# Replacement notes for a nanobody against the ribosomal silencing factor RsfS

An aspartate stands out at this site: it sits on a strand between an isoleucine and a phenylalanine, a negative charge in largely hydrophobic surroundings. The target is bacterial RsfS, which binds the large ribosomal subunit and hinders its joining with the small one. The binder is a nanobody. Structures here are modelled, and every effect on binding is a computed interface score, not a laboratory result.

Target, RsfS: MIGQHFDHFGSDAMVQTSPGSTVNDKMTDRTLSPKPVIRSSRDLARFCARSAAEKKCTDIIAIEISAIDGAPADWFVIATCASEQQIRAVAEYIEQQTASASVPAPRTEGWEALQWVILDYFDVVVHLMRVEARSFYKLESLWGDGLFFMLSADGRLIRQRHSH

Starting nanobody: QVQLVESGGGLVQAGGSLRLSCAASGSISSFIFLGWYRQAPGKQRELVAAIILRGAIGYADSVKGRFTLSRDNAKNTVYLQMNSLKPEDTAVYYCNVLSSENYWGQGTQVTVSS

Co-folded model of the target and the binder:
């Protein structure tokens, strides 16, 4: 696809009786939310990224690396944590959330120092890093040939534009 | 507890090759991150290449295709083969291992003359 400018916000906000499906939830029912069904490594990557965001991690990215020769996984999810206590809390939360979604437990590394904790779900690897570790190791720069995604406010993975 | 000793640096003409070694005093099979950084005069230390997760190897864009990272588990040693060297590769090269602690070697000087 060439030349397609996509701007889902444009000025049509002026006529935005946006598809009214969203307006009918002013009185949200919170008794039962469907648990997400994880059917793919992308679903798991998104699920982990959303779980990190729920626990206030910042600078959350997902990198699809499955097409890179020798890649160790389909996805990396990388998130910044502000403290050792947050790293522990987020790692435990992600493990709890994935277990409740029937995902097998990850192999883990980094618990002793709590500067860079890895949750290794084989096809998806979650990296929880203190800000100093993240800026120092620059893990994502080693996988620059991958496809980079950010997490939107509503929990979707949004492809980032390429930067050279 | 883990000690890292780099070797193999030196003076080489542009276009030449060097092989750096980093010998570890203990097993390197369980480390989170095992790699090389370099620091040129007046610049910040930058990542060159690393082994992570189950042996996957990543390279900085500036060295892809010219540098090759490998390891010999029997010797607890990591190698950086540097080919097609350029003057801008001149730097002190440091071995780094992250496990329960963050370990650094003392560095080895690489100088590439034109």
């Amino acid at each position: 696809m060439i030349g397609q400018h996509f701007d889902h916000f444009g000025s049509d906000a002026m006529v935005q009786t946006s598809p009214g499906s969203t307006v009918n939830d002013k009185m949200t029912d919170r008794t039962l939310s469907p648990k997400p069904v994880i059917r793919s490594s992308r679903d798991l990557a998104r699920f982990c990224a959303r779980s990190a965001a729920e626990k206030k991690c910042t600078d959350i990215i997902a990198i699809e690396i499955s097409a890179i020769d020798g890649a160790p996984a389909d996805w990396f999810v990388i998130a910044t944590c502000a403290s050792e206590q947050q790293i522990r809390a987020v790692a435990e939360y992600i493990e709890q959330q994935t277990a409740s979604a029937s995902v097998p437990a990850p192999r883990t590394e980094g618990w002793e120092a709590l500067q860079w904790v890895i949750l290794d779900y084989f096809d998806v690897v979650v990296h929880l890093m203190r800000v100093e570790a993240r800026s120092f190791y620059k893990l994502e720069s080693l996988w620059g040939d991958g496809l980079f995604f950010m997490l939107s406010a509503d929990g979707r993975l949004i492809r980032q534009r390429h930067s050279h | 507890q883990v000690q890292l000793v780099e070797s193999g640096g030196g003076l080489v003409q542009a276009g030449g090759s060097l092989r750096l070694s980093c010998a570890a005093s203990g097993s390197i099979s369980s480390f989170i991150f095992l790699g090389w950084y370099r620091q040129a005069p007046g610049k910040q230390r930058e990542l060159v290449a690393a082994i992570i997760l189950r042996g996957a190897i990543g390279y900085a864009d500036s060295v892809k295709g010219r540098f090759t990272l490998s390891r010999d588990n029997a010797k607890n040693t990591v190698y950086l083969q540097m080919n097609s060297l350029k003057p801008e590769d001149t730097a002190v090269y440091y071995c780094n291992v992250l496990s329960s602690e963050n370990y650094w070697g003392q560095g080895t000087q690489v100088t590439v003359s034109s």

Residues are numbered sequentially along each chain. The aspartate is the target's Asp120. In the starting model, Arg54 of the binder's CDR2 forms a salt bridge with it. Around this pair, CDR1 and CDR2 cover the target's Ile118 and Trp116, while CDR3 lies near Trp116 and Tyr137.

## 1. R54Y/S100R

Arg54 pairs with the target's Asp120, hydrogen-bonds to the backbone of Pro72 and Phe122, and packs against Phe122. Ser100, in CDR3, only grazes Glu112 and Ala113. With both replacements the design scores below the start, which remains the best design so far. Tyr54 rests on the target's Arg107 and Asp120, and Arg100 gains a salt bridge with Glu112, but Leu53 loses Pro72, Phe76 and Val125. Tyrosine carries no charge to answer Asp120, a probable part of the cost.

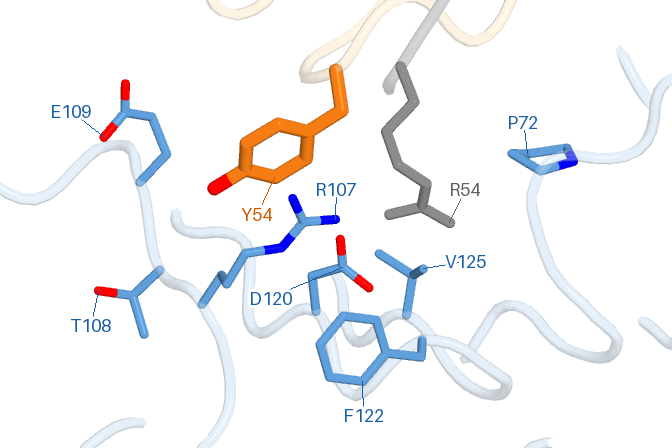
R54Y, with the old side chain in gray, the new one in orange and target residues including Asp120, Phe122 and Arg107 in blue. The close-ups each come from a single predicted structure, whose polar contacts are dashed; the description keeps to bonds found in a majority of the models.

## 2. F33Y/I57V

Phe33, in CDR1, packs against the target's Trp116 and Tyr137. Ile57, late in CDR2, makes slight contact with Trp143. This design scores below the best design so far, which is kept. Tyr33 holds the same two aromatic neighbours, while Val57 has no lasting contact. The smaller valine may give up a little surface, but the contacts do not settle the cause.

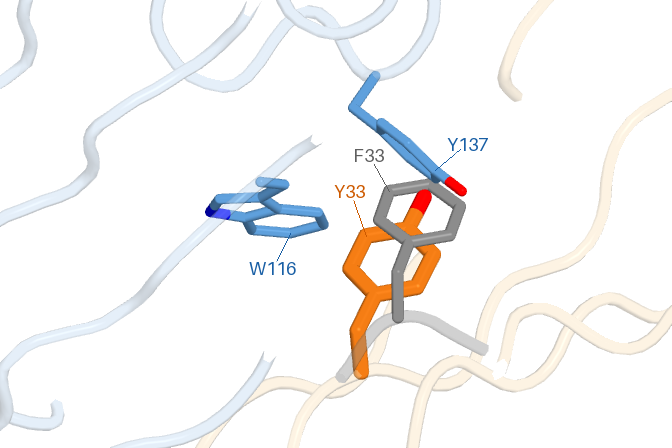
F33Y beside the target's Trp116 and Tyr137.

## 3. F33W/S100D

The same Phe33, against the target's Trp116 and Tyr137, becomes tryptophan, and Ser100, at the edge of Glu112 and Ala113, becomes aspartate. The design scores above the start and becomes the best design so far. Trp33 keeps both aromatic contacts and adds Leu142; Asp100 stays marginal near Glu112, and Ile32 loses Ile118. The larger aromatic surface of tryptophan plausibly helps, though the pair was not tested apart.

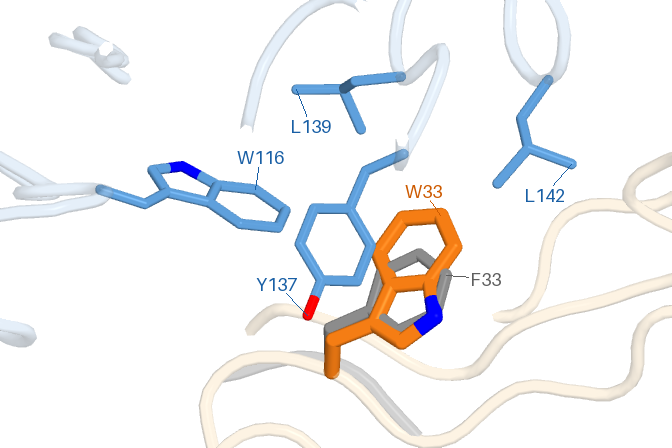
F33W with the target's Trp116, Tyr137, Leu139 and Leu142.

## 4. L53I/G58V/D100S

Leu53, in CDR2, packs against the target's Pro72, Phe76 and Val125. Gly58, at the far end of that loop, just meets Leu142, and Asp100 lies near Glu112. Together the three replacements score above the best design so far and take its place. Ile53 keeps its neighbours and adds Ile118, Val58 packs on Leu142, and Ser100 now packs on Glu112. Ser30 gains a hydrogen bond to Glu109 and Ile32 regains Ile118, whereas Lys64 loses its salt bridge with Asp145. Added nonpolar surface and the removal of a negative charge near Glu112 may both contribute.

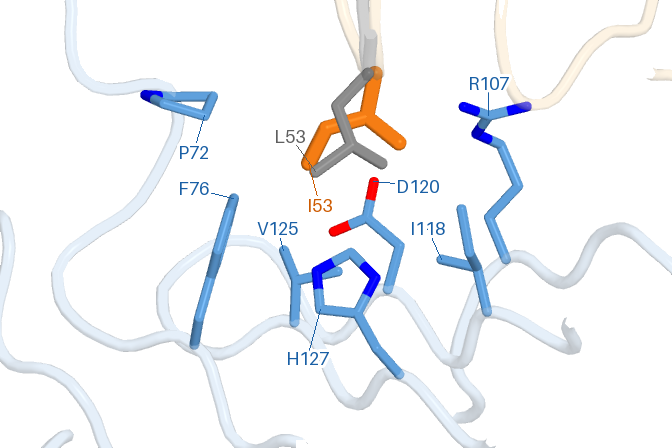
L53I with the target's Pro72, Phe76, Ile118 and Val125 among the residues drawn.

## 5. F31Y/S99N/E101Y

Phe31, in CDR1, lightly touches the target's Glu109. Ser99 and Glu101, both in CDR3, have no lasting contact. The altered design scores above its predecessor and is carried forward as the best design so far. Tyr101 packs on Glu112 and Ala113, Asn99 brushes Gly110, and Tyr31 remains marginal. The unchanged Ser100 gains hydrogen bonds to the backbone of Gly110 and Glu112. Exchanging an acid for an aromatic ring near Glu112 is a likely benefit, but the three effects cannot be separated.

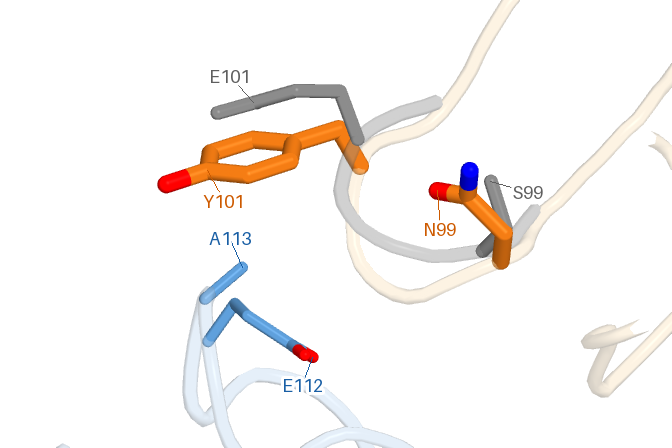
E101Y and S99N near the target's Glu112 and Ala113.

## 6. I32F/R54V/A56N

Ile32, in CDR1, packs on the target's Glu109, Trp116 and Ile118. Arg54 holds its salt bridge with Asp120 and its backbone hydrogen bonds, and Ala56, in CDR2, rests on Pro72. This design scores far below the best design so far, which stands. The model does not place the altered binder reliably, so no new contacts can be described. Valine cannot replace arginine's charge opposite Asp120, one plausible factor among three replacements.

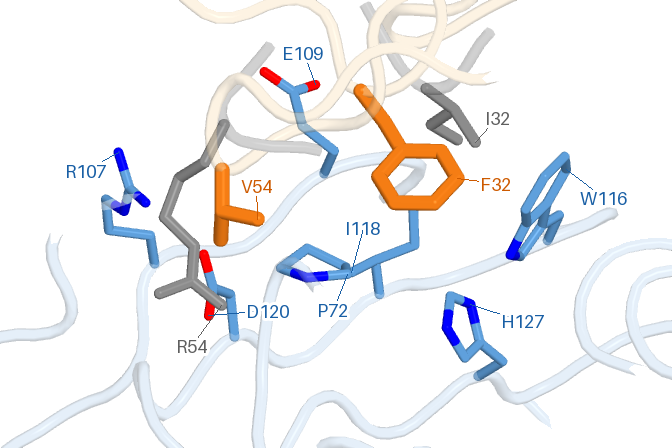
I32F and R54V, with target residues including Glu109, Trp116, Ile118 and Asp120.

## 7. I52R/R54N

Ile52, in CDR2, packs against the target's Trp143, while Arg54 serves Asp120, Phe122 and Pro72 as before. Exchanging both gives a score far below the best design so far, and nothing is carried forward. Again the predicted placement is too uncertain to read contacts from. The pair puts a charge where a nonpolar side chain met Trp143 and removes the one facing Asp120; either change could hurt.

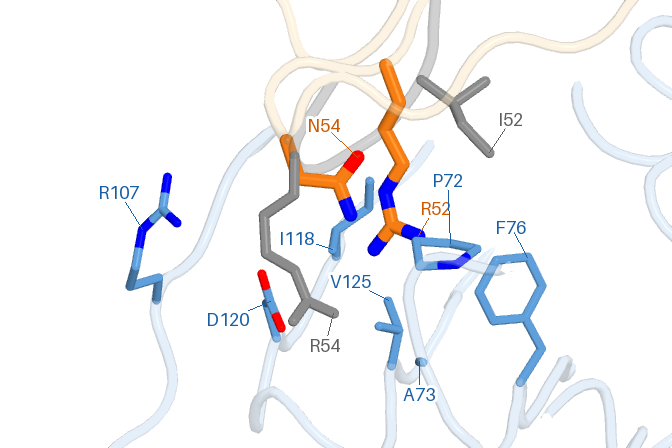
I52R and R54N, the variant laid onto the earlier design's pose, with the target's Pro72, Phe76, Ile118 and Asp120 among those drawn.

## 8. I32V/V58Y

Ile32 covers the target's Glu109, Trp116 and Ile118, and Val58 packs on Leu142 and Trp143. The new design scores below the best design so far, which is retained. Val32 keeps all three contacts, but Tyr58 keeps only Leu142. Ile53 gains Phe76, while Ser100 exchanges its backbone hydrogen bonds at Gly110 and Glu112 for one to Glu112's side chain. Valine's smaller surface may matter, although the contacts give no firm explanation.

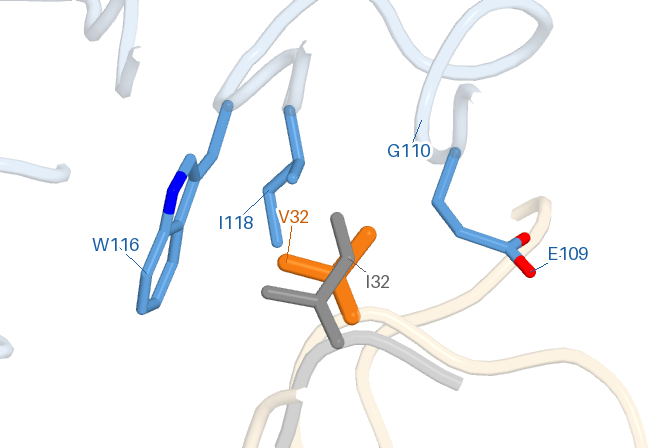
I32V with the target's Glu109, Gly110, Trp116 and Ile118.

## 9. S30G/R54Q

Ser30, in CDR1, hydrogen-bonds to the target's Glu109; Arg54 keeps its salt bridge with Asp120 and its contacts at Phe122 and Pro72. The outcome is a score far below the best design so far, which remains in place. Gly30 only skims Glu109. Gln54 still hydrogen-bonds to Asp120 and the backbone of Pro72, but loses Phe122, and Ser100 loses Gly110. Glutamine is polar yet uncharged, so a hydrogen bond to Asp120 may not make up for the missing salt bridge.

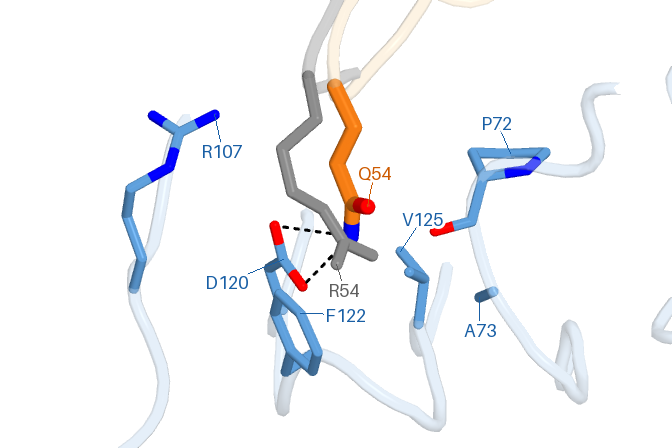
R54Q with target residues including Pro72, Asp120 and Phe122.

## 10. N99G/Y101E/N102P

All three positions lie in CDR3. Asn99 grazes the target's Gly110, Tyr101 packs on Glu112 and Ala113, and Asn102 hydrogen-bonds to Tyr137. Changed together, they score far below the best design so far, which is unchanged. Gly99 makes slight contact with Ala113 and Gln115, Glu101 has no lasting contact, and Pro102 merely nears Tyr137. Ser30 and Ser100 also lose hydrogen bonds. Proline's side chain cannot hydrogen-bond as asparagine's does, and an acid suits Glu112 poorly; both may count.

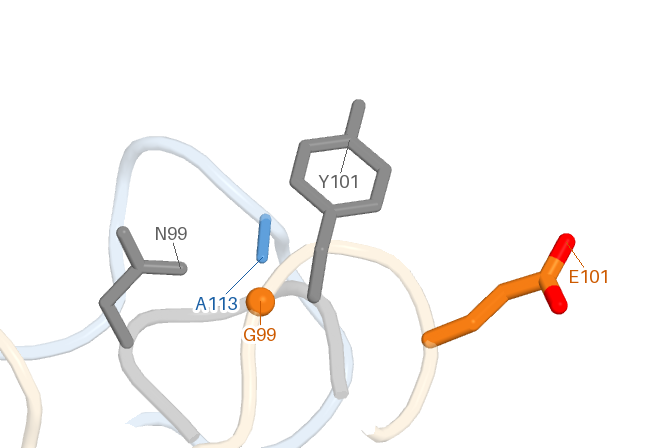
N99G and Y101E, with the old binder laid onto the new pose, near the target's Ala113.

## 11. W33I/A56Y

Trp33 packs on the target's Trp116, Tyr137 and Leu142, and the small Ala56 on Pro72. This design scores far below the best design so far, which is kept. Ile33 loses Leu142. Tyr56 spreads over Gly70, Ala71, Pro72 and Trp143, yet Ile53 loses Pro72 and Ser100 loses Gly110. Isoleucine has no aromatic ring to set against Trp116 and Tyr137, a likely handicap that the wider contact of Tyr56 does not offset.

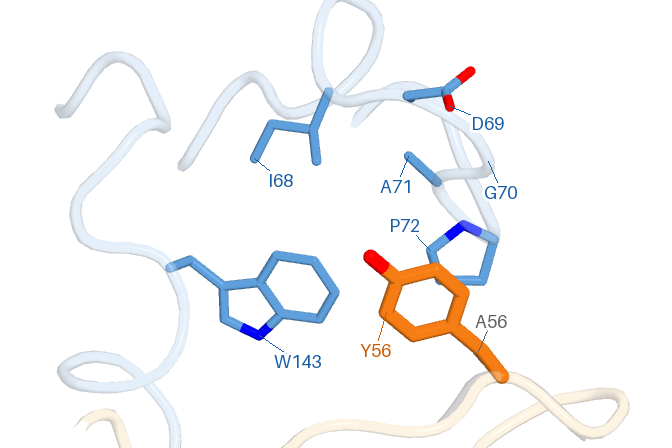
A56Y with the target's Gly70, Ala71, Pro72 and Trp143 among the residues drawn.

## 12. Y31F/V58Y/Y101E

Tyr31 sits lightly at the target's Glu109, Val58 packs on Leu142 and Trp143, and Tyr101 covers Glu112 and Ala113. The combination scores far below the best design so far, and none of it is kept. Phe31 changes little, Tyr58 loses Trp143, and Glu101 barely meets Ala113. Ser100 gives up its backbone hydrogen bonds, and Arg54 comes near the like-charged Arg107. Restoring an acid beside Glu112 is a plausible source of repulsion.

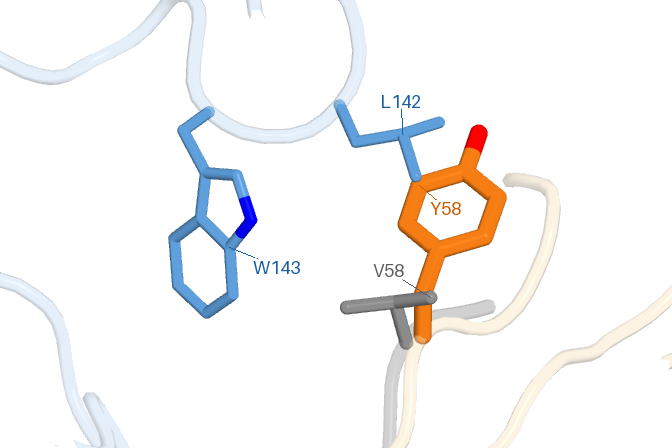
V58Y with the target's Leu142 and Trp143.

## 13. I53N/L98N/S100A

Ile53 packs on the target's Pro72 and Ile118; Leu98, in CDR3, on Trp116 and Tyr137. Ser100 hydrogen-bonds to the backbone of Gly110, Glu112 and Ala113. With all three exchanged, the design scores below the best design so far, which persists. Asn53 keeps only Ile118, Asn98 trades its packing for a hydrogen bond to Tyr137, and Ala100 still packs but cannot hydrogen-bond through its side chain. Polar groups in nonpolar surroundings probably add to the loss.

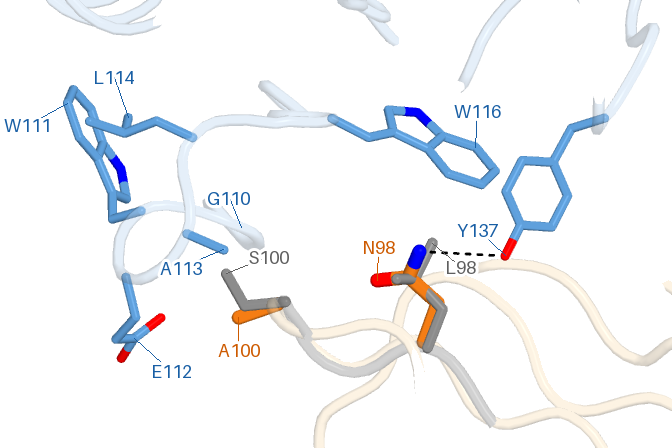
S100A and L98N with target residues including Gly110, Glu112, Trp116 and Tyr137.

## 14. V58G/Y101D

Val58 packs on the target's Leu142 and Trp143, and Tyr101 on Glu112 and Ala113. The result scores far below the best design so far, which is not displaced. Gly58 barely reaches Leu142, and Asp101 finds no lasting contact. Elsewhere, Asn96 loses its hydrogen bond to Tyr137 and Tyr37 its packing on Phe136. Both replacements strip away side-chain surface, which likely weakens the modelled interface.

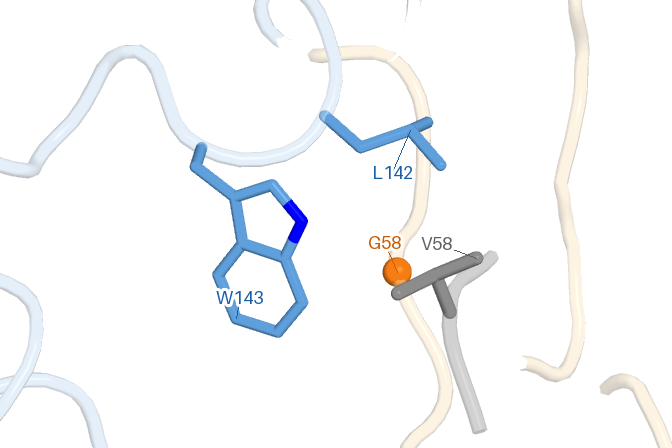
V58G with the target's Leu142 and Trp143.

## 15. I53D/L98I

Ile53 lies on the target's Pro72 and Ile118, and Leu98 on Trp116 and Tyr137. Here the score falls far below the best design so far, which is still the one to keep. Asp53 touches Pro72 and Phe76, Ile98 keeps both of its contacts, and Ser100 loses its hydrogen bonds to the backbone of Gly110 and Glu112. A negative charge among nonpolar residues is the likelier problem, though the pair leaves this open.

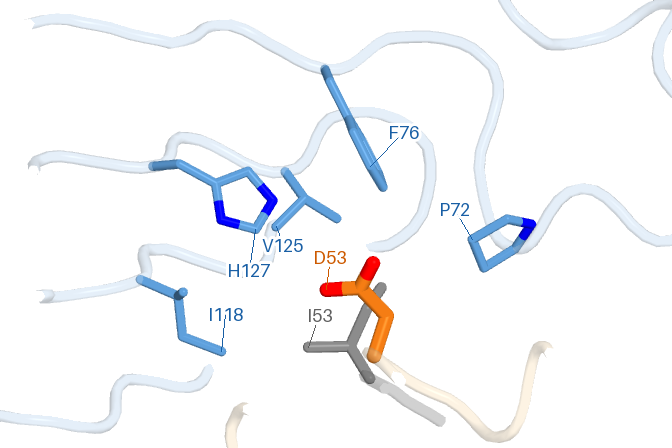
I53D with the target's Pro72, Phe76, Ile118 and Val125 among the residues drawn.

## 16. V58N/N99G/Y101E

Val58 packs on the target's Leu142 and Trp143, Asn99 skirts Gly110, and Tyr101 covers Glu112 and Ala113. This design scores far below the best design so far, which is unaltered. Asn58 packs on Leu142 and hydrogen-bonds to its backbone, but loses Trp143. Gly99 only nears Ala113, Glu101 has no lasting contact, and Ser30 and Ser100 lose hydrogen bonds. The lost aromatic surface at position 101 probably outweighs the new hydrogen bond.

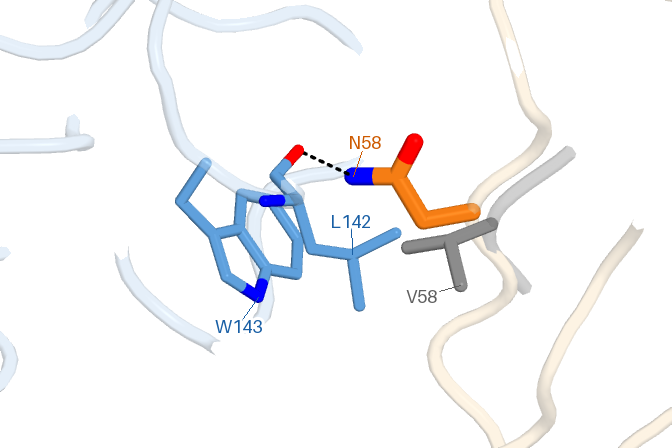
V58N with the target's Leu142 and Trp143.

## The final design

The overall best is the design from section 5, which carries F31Y/F33W/L53I/G58V/S99N/E101Y relative to the start. It scores far above the starting nanobody, and its interface is predicted with confidence.

Final nanobody: QVQLVESGGGLVQAGGSLRLSCAASGSISSYIWLGWYRQAPGKQRELVAAIIIRGAIVYADSVKGRFTLSRDNAKNTVYLQMNSLKPEDTAVYYCNVLNSYNYWGQGTQVTVSS

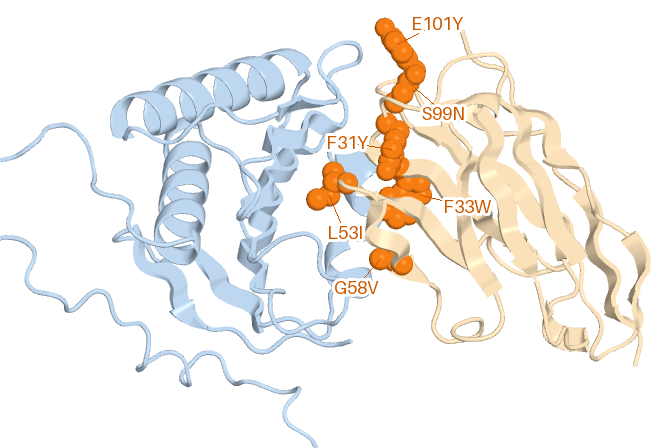
The whole final complex, target in pale blue and binder in pale orange, with side chains that differ from the start as orange spheres.

## What this target wants from a binder

Every design changes at least two positions, so these lessons are what the predictions favor, not isolated effects. At position 54, they favor arginine, whose charge meets the target's Asp120; tyrosine, valine, asparagine and glutamine all appear in lower-scoring designs. Position 33 favors a broad aromatic, tryptophan, against Trp116, Tyr137 and Leu142.

Positions 32, 52 and 53 favor isoleucine, and 98 leucine; polar or charged side chains at 52, 53 and 98 accompany losses. Position 58 favors valine against Leu142 and Trp143, over glycine, tyrosine or asparagine. Alanine at 56 is preferred to asparagine or tyrosine, so more contact alone is no guarantee.

In CDR3, tyrosine at 101 suits Glu112 and Ala113, while acids there recur in designs that score far lower. Serine at 100 offers hydrogen bonds to the target's backbone, and asparagine at 102 one to Tyr137. The things to avoid are acids near Glu112, polar groups against the nonpolar patch, and any loss of the positive charge facing Asp120.